Designing an antibody Fv against an EthD domain-containing protein

How can an antibody grip a surface that mixes oily side chains, charged groups and exposed backbone? Burying the oily parts is generally favorable, but polar groups that lose their water need new partners. This site on an EthD domain-containing protein from Sphingomonadaceae poses that problem across helix, loop and strand.

The target sequence: MARYKLVAFSNAAEGRDDDFNTWYDQQHLPDVCAIPGFISAERFVCAGEGPHKYMAIYEIETDDFEGMLAEFAKRPGTDLMPISDALDFTTAQVGFWQPAKK

The starting Fv: VH: QITLKESGPTLVKPTQTLTLTCTFSGFSFSESFVRLSWIRQPPGKALEWLASILYFDGKYNNPSLKSRLTVTKDTSKNQVVLTMTNMDPVDTATYYCARDEGLFGFPFPFEVWGQGTLVTVSS VL: DIQMTQSPSSLSTSVGDRVTITCRASQGVQNFFAWYQQKPGKAPKLLIYAASKLQSGVASRFSGSGSGTDFTFTISSLQPEDVATYFCQQFYNRTVTFGQGTKLEIK

Structures and outcomes alike are computed rather than measured, with each mutation's effect inferred from the modelled interface. Binder residues carry H: for the heavy chain or L: for the light, target residues have no prefix, and numbering is sequential along each chain. Each round mutates the template, the best design so far.

Round 1. What does H:L103T+H:G105L+L:Y49S do? In CDR-H3, H:L103 rests on A92 and V94 and H:G105 grazes A73, while framework L:Y49 lies against T90.

Prediction: The modelled interaction is about as strong, and the template stays. H:T103 meets Q93 and V94, H:L105 reaches P76 and V94, and L:S49 only brushes T90. Gains and losses in packing may cancel.

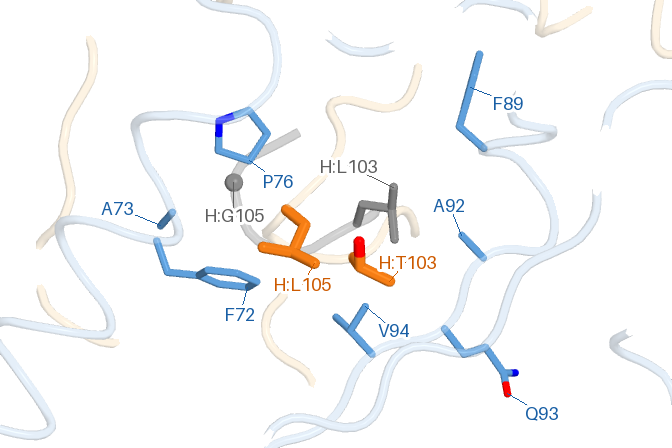
H:L103T and H:G105L near P76, Q93 and V94, with old side chains gray, new ones orange and target residues blue. Here and below, any dashes link polar atoms that lie close in one sampled model; the text counts only contacts that most of the models share.

Round 2. What if two rings become small polar groups, in H:F56S+L:F32N? H:F56 in CDR-H2 contacts L69, and L:F32 in CDR-L1 contacts F89.

Prediction: Predicted affinity falls, and the pair is dropped. The variant cannot be placed reliably. Losing hydrophobic cover for L69 or F89 is a plausible cause.

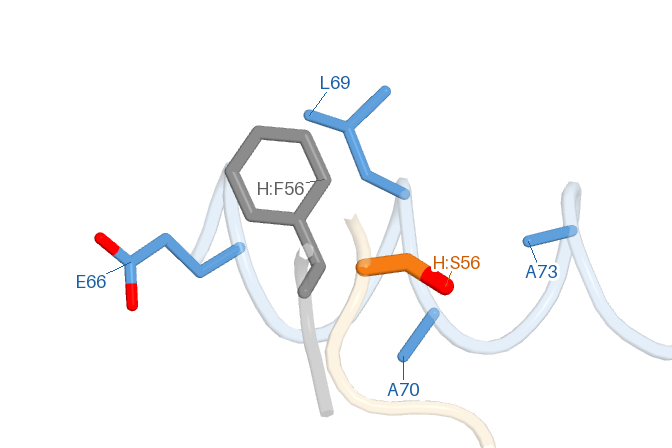
H:F56S laid onto the template's pose, near E66, L69, A70 and A73.

Round 3. How do the added charges of H:G105E+L:N93R fare? H:G105 skims A73, and L:N93 in CDR-L3 skims G77 and T78.

Prediction: The pair is predicted to destabilize the complex, and no dependable pose emerges. Glutamate may be costly to bury in largely nonpolar surroundings, though arginine could also be responsible.

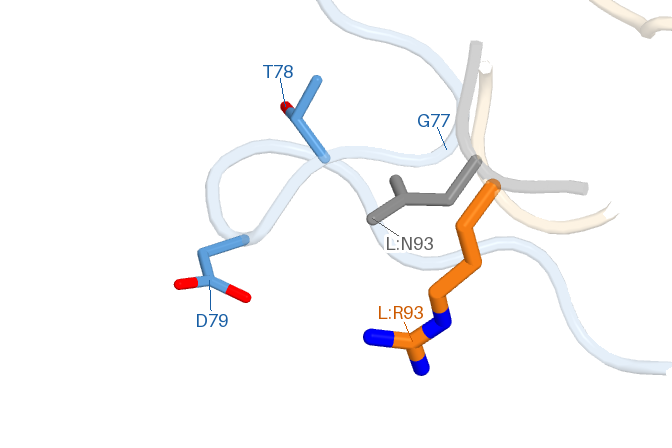
L:N93R beside G77, T78 and D79.

Round 4. What comes of two tyrosines, H:F33Y+L:K53Y? H:F33 in CDR-H1 has no consistent target contact, while L:K53 in CDR-L2 leans on T90.

Prediction: Predicted binding is weaker, with an uncertain pose. A rigid ring may fit beside T90 less easily than a flexible lysine, but the two effects cannot be separated.

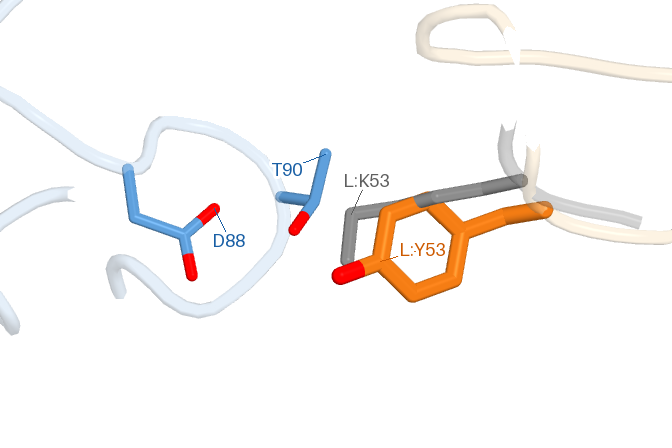
L:K53Y near D88 and T90.

Round 5. Does H:P107V matter, given that this CDR-H3 proline makes no lasting contact with the target?

Prediction: Predicted affinity is essentially unchanged, so the template stays. Valine also stays off the target, and H:Y60 loses its contact with K74 at no evident cost.

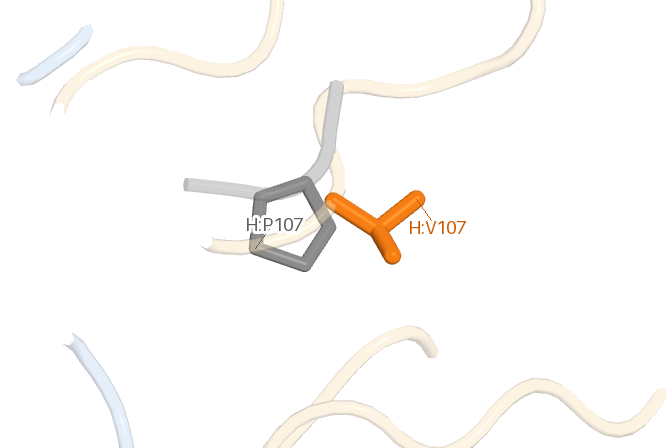
H:P107V, with no target residue close enough to draw.

Round 6. What about H:L54F+H:Y60N+H:L103T? In CDR-H2, H:L54 just reaches A73 and H:Y60 lies against K74, while H:L103 sits on A92 and V94.

Prediction: Modelled binding holds level, and nothing is carried forward. H:F54 settles on A73, H:N60 lets go of the target, and H:T103 meets Q93 and V94. One helix contact may replace another.

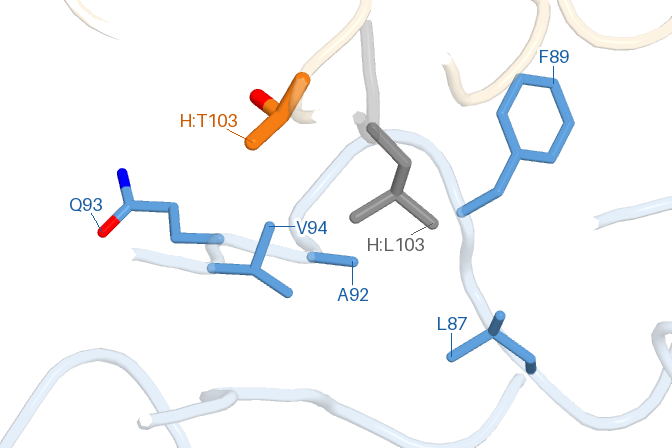
H:L103T near A92, Q93 and V94.

Round 7. What follows from H:L103T+L:S52T? The leucine touches A92 and V94, whereas L:S52 in CDR-L2 has no regular partner on the target.

Prediction: Predicted affinity stays about the same, as does the distant role of L:52, and the template is retained. H:T103 touches A92 and hydrogen-bonds to the backbone of F89 and A92, while H:F108 gains T90. Polar bonds may offset the lost hydrophobic contact.

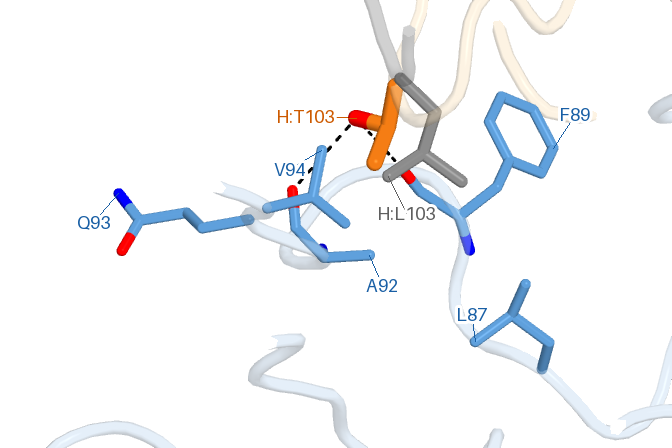
H:L103T near F89, A92 and V94.

Round 8. How does H:F108Y+L:F32W+L:N93T affect the complex? H:F108 in CDR-H3 and L:F32 both press on F89, and L:N93 brushes G77 and T78.

Prediction: The modelled interaction gets weaker, and its geometry is unresolved. The larger rings may crowd F89, although the threonine could contribute.

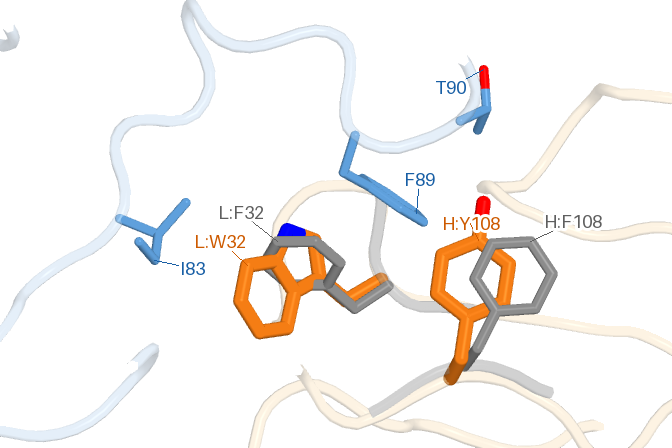
L:F32W and H:F108Y laid onto the template's pose, near I83, F89 and T90.

Round 9. What happens with H:S32L+H:G58V+H:P107V? These positions lie in CDR-H1, CDR-H2 and CDR-H3, and none steadily touches the target.

Prediction: Predicted affinity rises, and this becomes the template. H:L32 meets L69 and H:V58 meets A70, while H:V107 makes no contact and H:Y60 releases K74. Since H:P107V alone is neutral, added hydrophobic packing along the helix is the likely source.

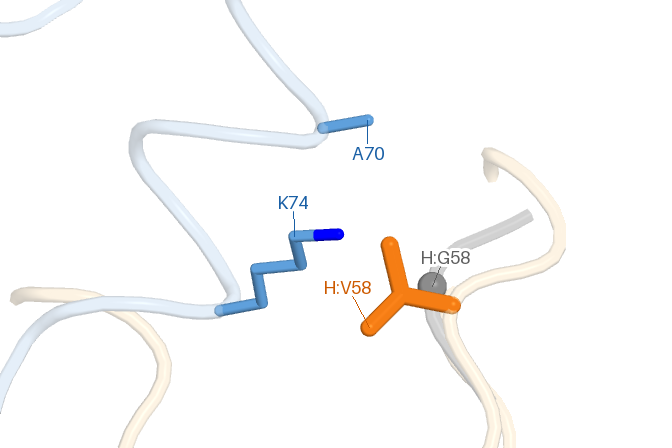
H:G58V beside A70 and K74.

Round 10. What does added polarity in CDR-H3 do, as H:F104Y+H:F108Q? H:F104 now sits among F72, P76, L87 and V94, and H:F108 touches F89.

Prediction: Predicted binding is comparable, and the template stands. H:Y104 contacts H28, F72, P76 and V94, and H:Q108 keeps F89. Elsewhere H:F33 gains A73 and H:F56 loses E66. Tyrosine probably preserves the ring's role at H:104, while H:108 seems not to need a ring.

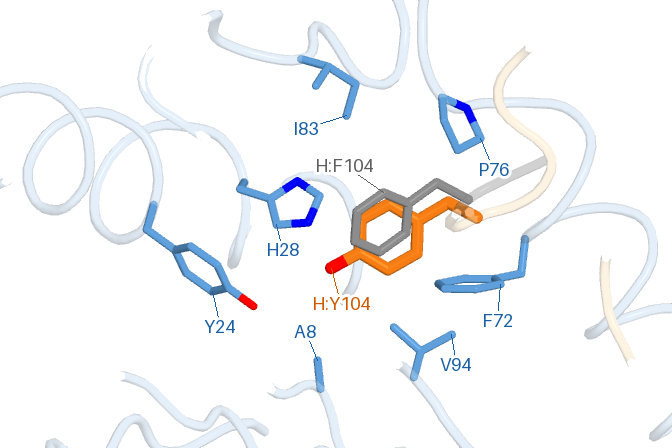
H:F104Y among H28, F72, P76 and V94.

Round 11. What is the effect of H:F56S+H:F104V? H:F56 lies against E66 and L69, and H:F104 against F72, P76, L87 and V94.

Prediction: Predicted affinity decreases, with no trustworthy pose. The smaller side chains probably leave hydrophobic surface uncovered. Both variants carrying H:F56S fare worse, though neither isolates it.

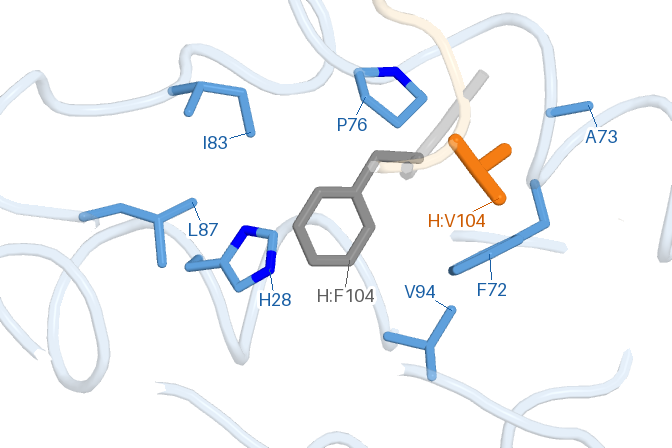
H:F104V near F72, P76, L87 and V94.

Round 12. What does H:L103T do alone, replacing the leucine on A92 and V94?

Prediction: Computed affinity hardly moves, and leucine stays. Threonine touches A92 and Q93 and hydrogen-bonds to the A92 backbone, while H:V58 gains K74. This spot appears to accept either hydrophobic packing or a backbone bond.

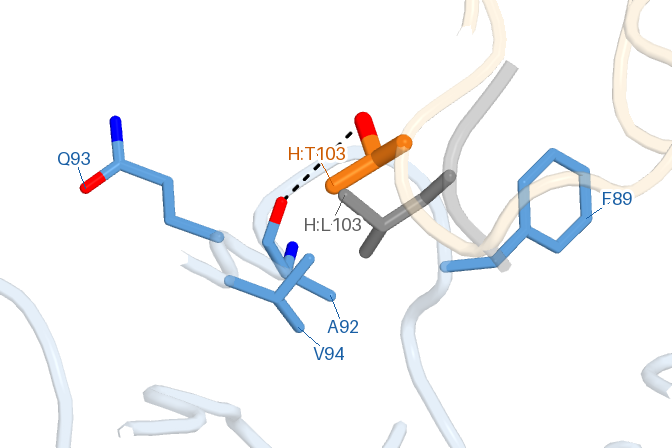
H:L103T beside F89, A92, Q93 and V94.

Round 13. How does H:L32Y+L:F91Y compare? H:L32 rests on L69, and L:F91 in CDR-L3 rests on F89.

Prediction: Binding is predicted to be weaker. Both contacts survive and H:Y32 adds F96, so the contacts do not explain the result. Burying a hydroxyl without a partner is one possibility.

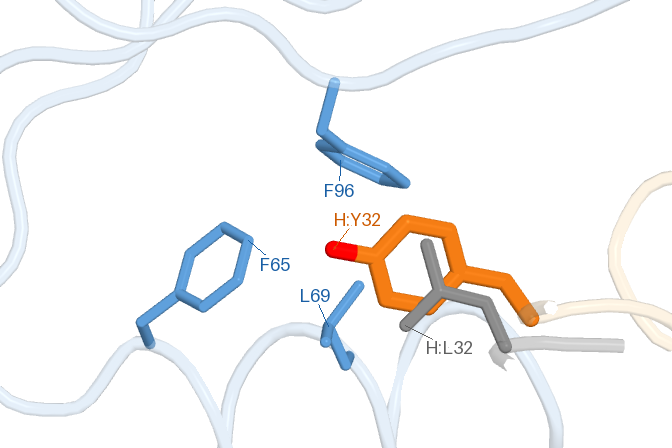
H:L32Y near F65, L69 and F96.

Round 14. What results from H:G105M+L:R94Q? H:G105 grazes A73. L:R94 in CDR-L3 hydrogen-bonds to the backbone of A73, K74 and P76 and lies against K74 and T78.

Prediction: The pair is predicted to stabilize the complex and joins the template. H:M105 lightly touches F72 and A73, L:Q94 keeps only the K74 and P76 backbone bonds, and H:V58 gains K74. These contacts offer no clear explanation. Extra nonpolar surface or less positive charge beside K74 may help.

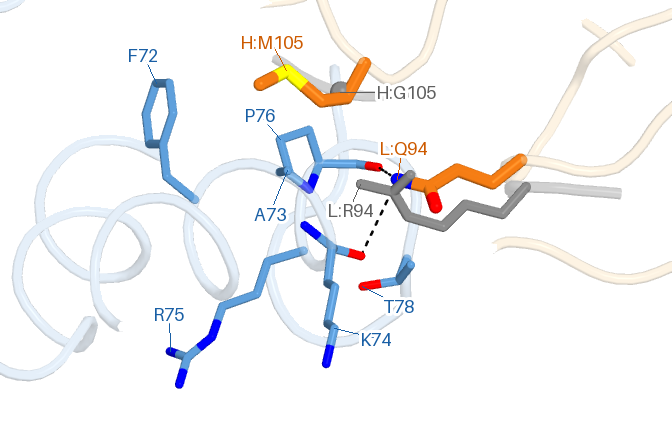
L:R94Q and H:G105M near F72, A73, K74 and P76.

Round 15. What about H:F104L+L:Q30W+L:F91I? In this template H:F104 contacts F72, L:Q30 in CDR-L1 contacts D85, and L:F91 contacts F89.

Prediction: Predicted affinity falls sharply, and the binder has no reliable placement. Branched side chains may substitute poorly for flat rings against F72 and F89, and tryptophan may be too bulky beside D85.

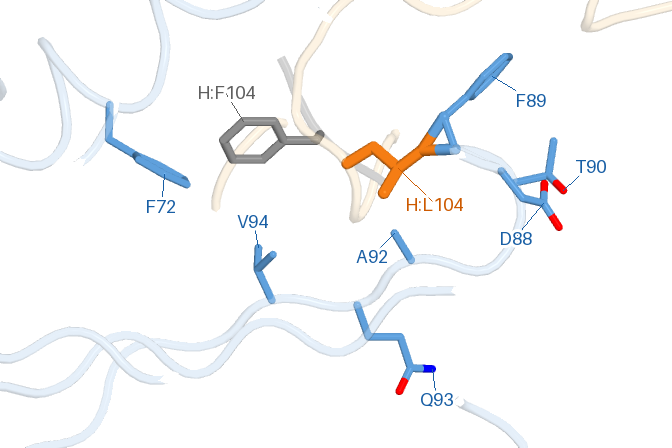
H:F104L near F72, F89, A92 and V94.

Round 16. How does H:M105L+H:F106A+L:Q30K fare? H:M105 brushes F72 and A73, its neighbor H:F106 nestles among P76, I83, L87 and F89, and L:Q30 touches D85.

Prediction: The modelled interaction gets weaker. H:L105 reaches I83, and L:K30 keeps D85 while bonding to the I83 backbone. H:Y60, H:F104 and L:Q94 also gain contacts, but H:A106 merely skims P76. Losing the ring probably outweighs these additions.

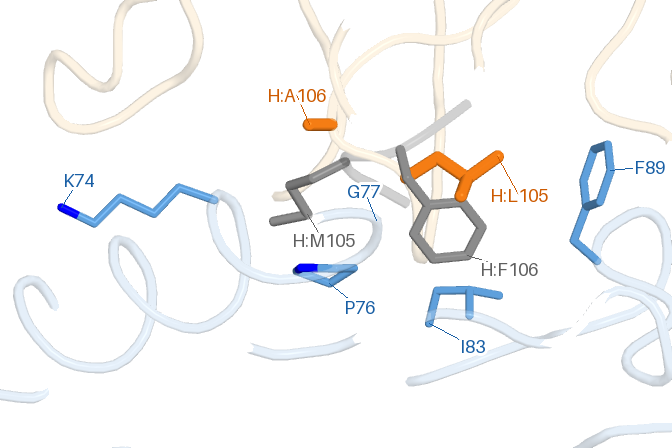
H:M105L and H:F106A near P76, I83 and F89, with the old binder laid onto the new pose.

Round 17. What does L:K53Q+L:N93H change? L:K53 leans on T90, and L:N93 just reaches G77 and T78.

Prediction: Predicted affinity decreases. L:H93 contacts G77 and hydrogen-bonds to its backbone, but L:Q53 leaves T90 and L:Q94 loses its bond to K74. The new bond apparently fails to repay those losses.

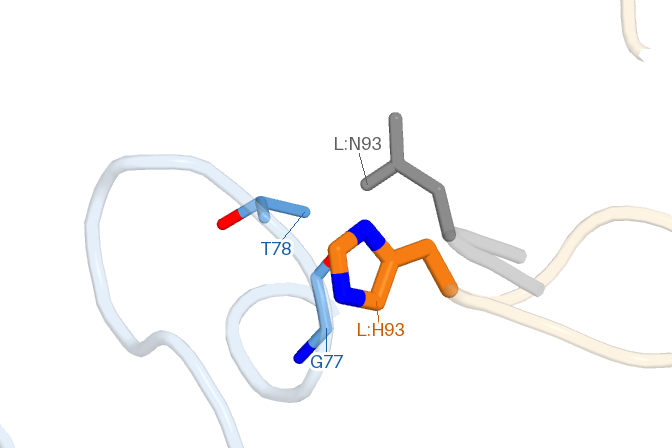
L:N93H beside G77 and T78.

Round 18. Does H:P109I matter, at a CDR-H3 position with no persistent target contact?

Prediction: Predicted affinity increases greatly, making this the template. Isoleucine also stays off the target, and L:Q94 regains T78, which seems too little to explain the gain. Replacing proline frees the backbone and may let the loop seat better.

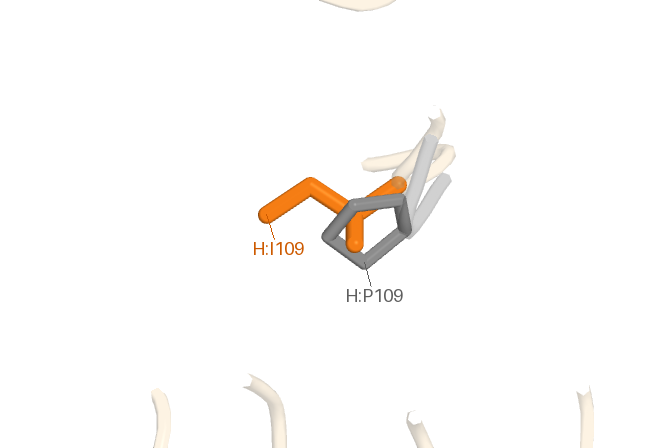
H:P109I, with no target residue near enough to show.

The best design overall carries H:S32L+H:G58V+H:G105M+H:P107V+H:P109I+L:R94Q, and its predicted binding is far stronger than that of the start, with a confidently modelled interface. Its sequence: VH: QITLKESGPTLVKPTQTLTLTCTFSGFSFSELFVRLSWIRQPPGKALEWLASILYFDVKYNNPSLKSRLTVTKDTSKNQVVLTMTNMDPVDTATYYCARDEGLFMFVFIFEVWGQGTLVTVSS VL: DIQMTQSPSSLSTSVGDRVTITCRASQGVQNFFAWYQQKPGKAPKLLIYAASKLQSGVASRFSGSGSGTDFTFTISSLQPEDVATYFCQQFYNQTVTFGQGTKLEIK

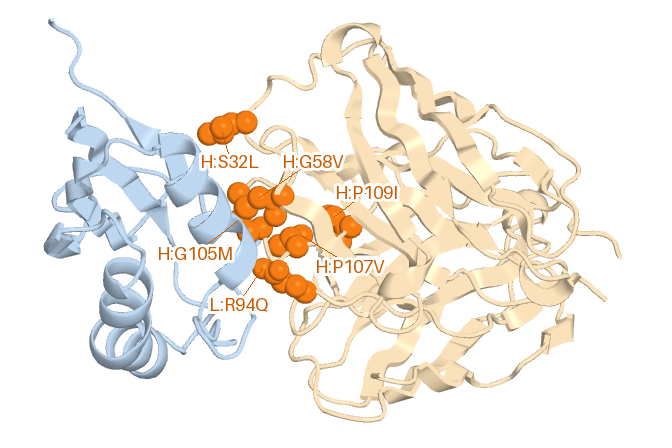
The whole final complex, with the target pale blue, the binder pale orange and side chains that differ from the start as orange spheres.

What does this target want from a binder? The predictions favor an aromatic cluster around F89, formed by H:F106, L:F32 and L:F91, with H:F106 also covering P76 and I83. They favor a ring at H:104, either phenylalanine or tyrosine, although its partners shift between models. Along the helix from L69 to K74, they favor the hydrophobic set of H:L32, H:F56, H:V58 and H:M105.

Around this core, the favored design offers hydrogen bonds to the target's backbone, from L:Q94 to A73, K74 and P76, from H:Y60 to A73 and from L:Q30 to I83, while L:Y49 and L:K53 cover T90. Isoleucine is preferred to proline at H:109, the only gain traced to a single mutation. H:103 tolerates threonine, and H:108 appears to tolerate glutamine.

The predictions argue against shrinking the rings at H:56, H:104 and H:106, altering those at L:32 and L:91, putting an acid at H:105, or replacing L:Q30, L:K53 or L:N93. Each of these cautions rests on combined mutations, so individual blame remains uncertain.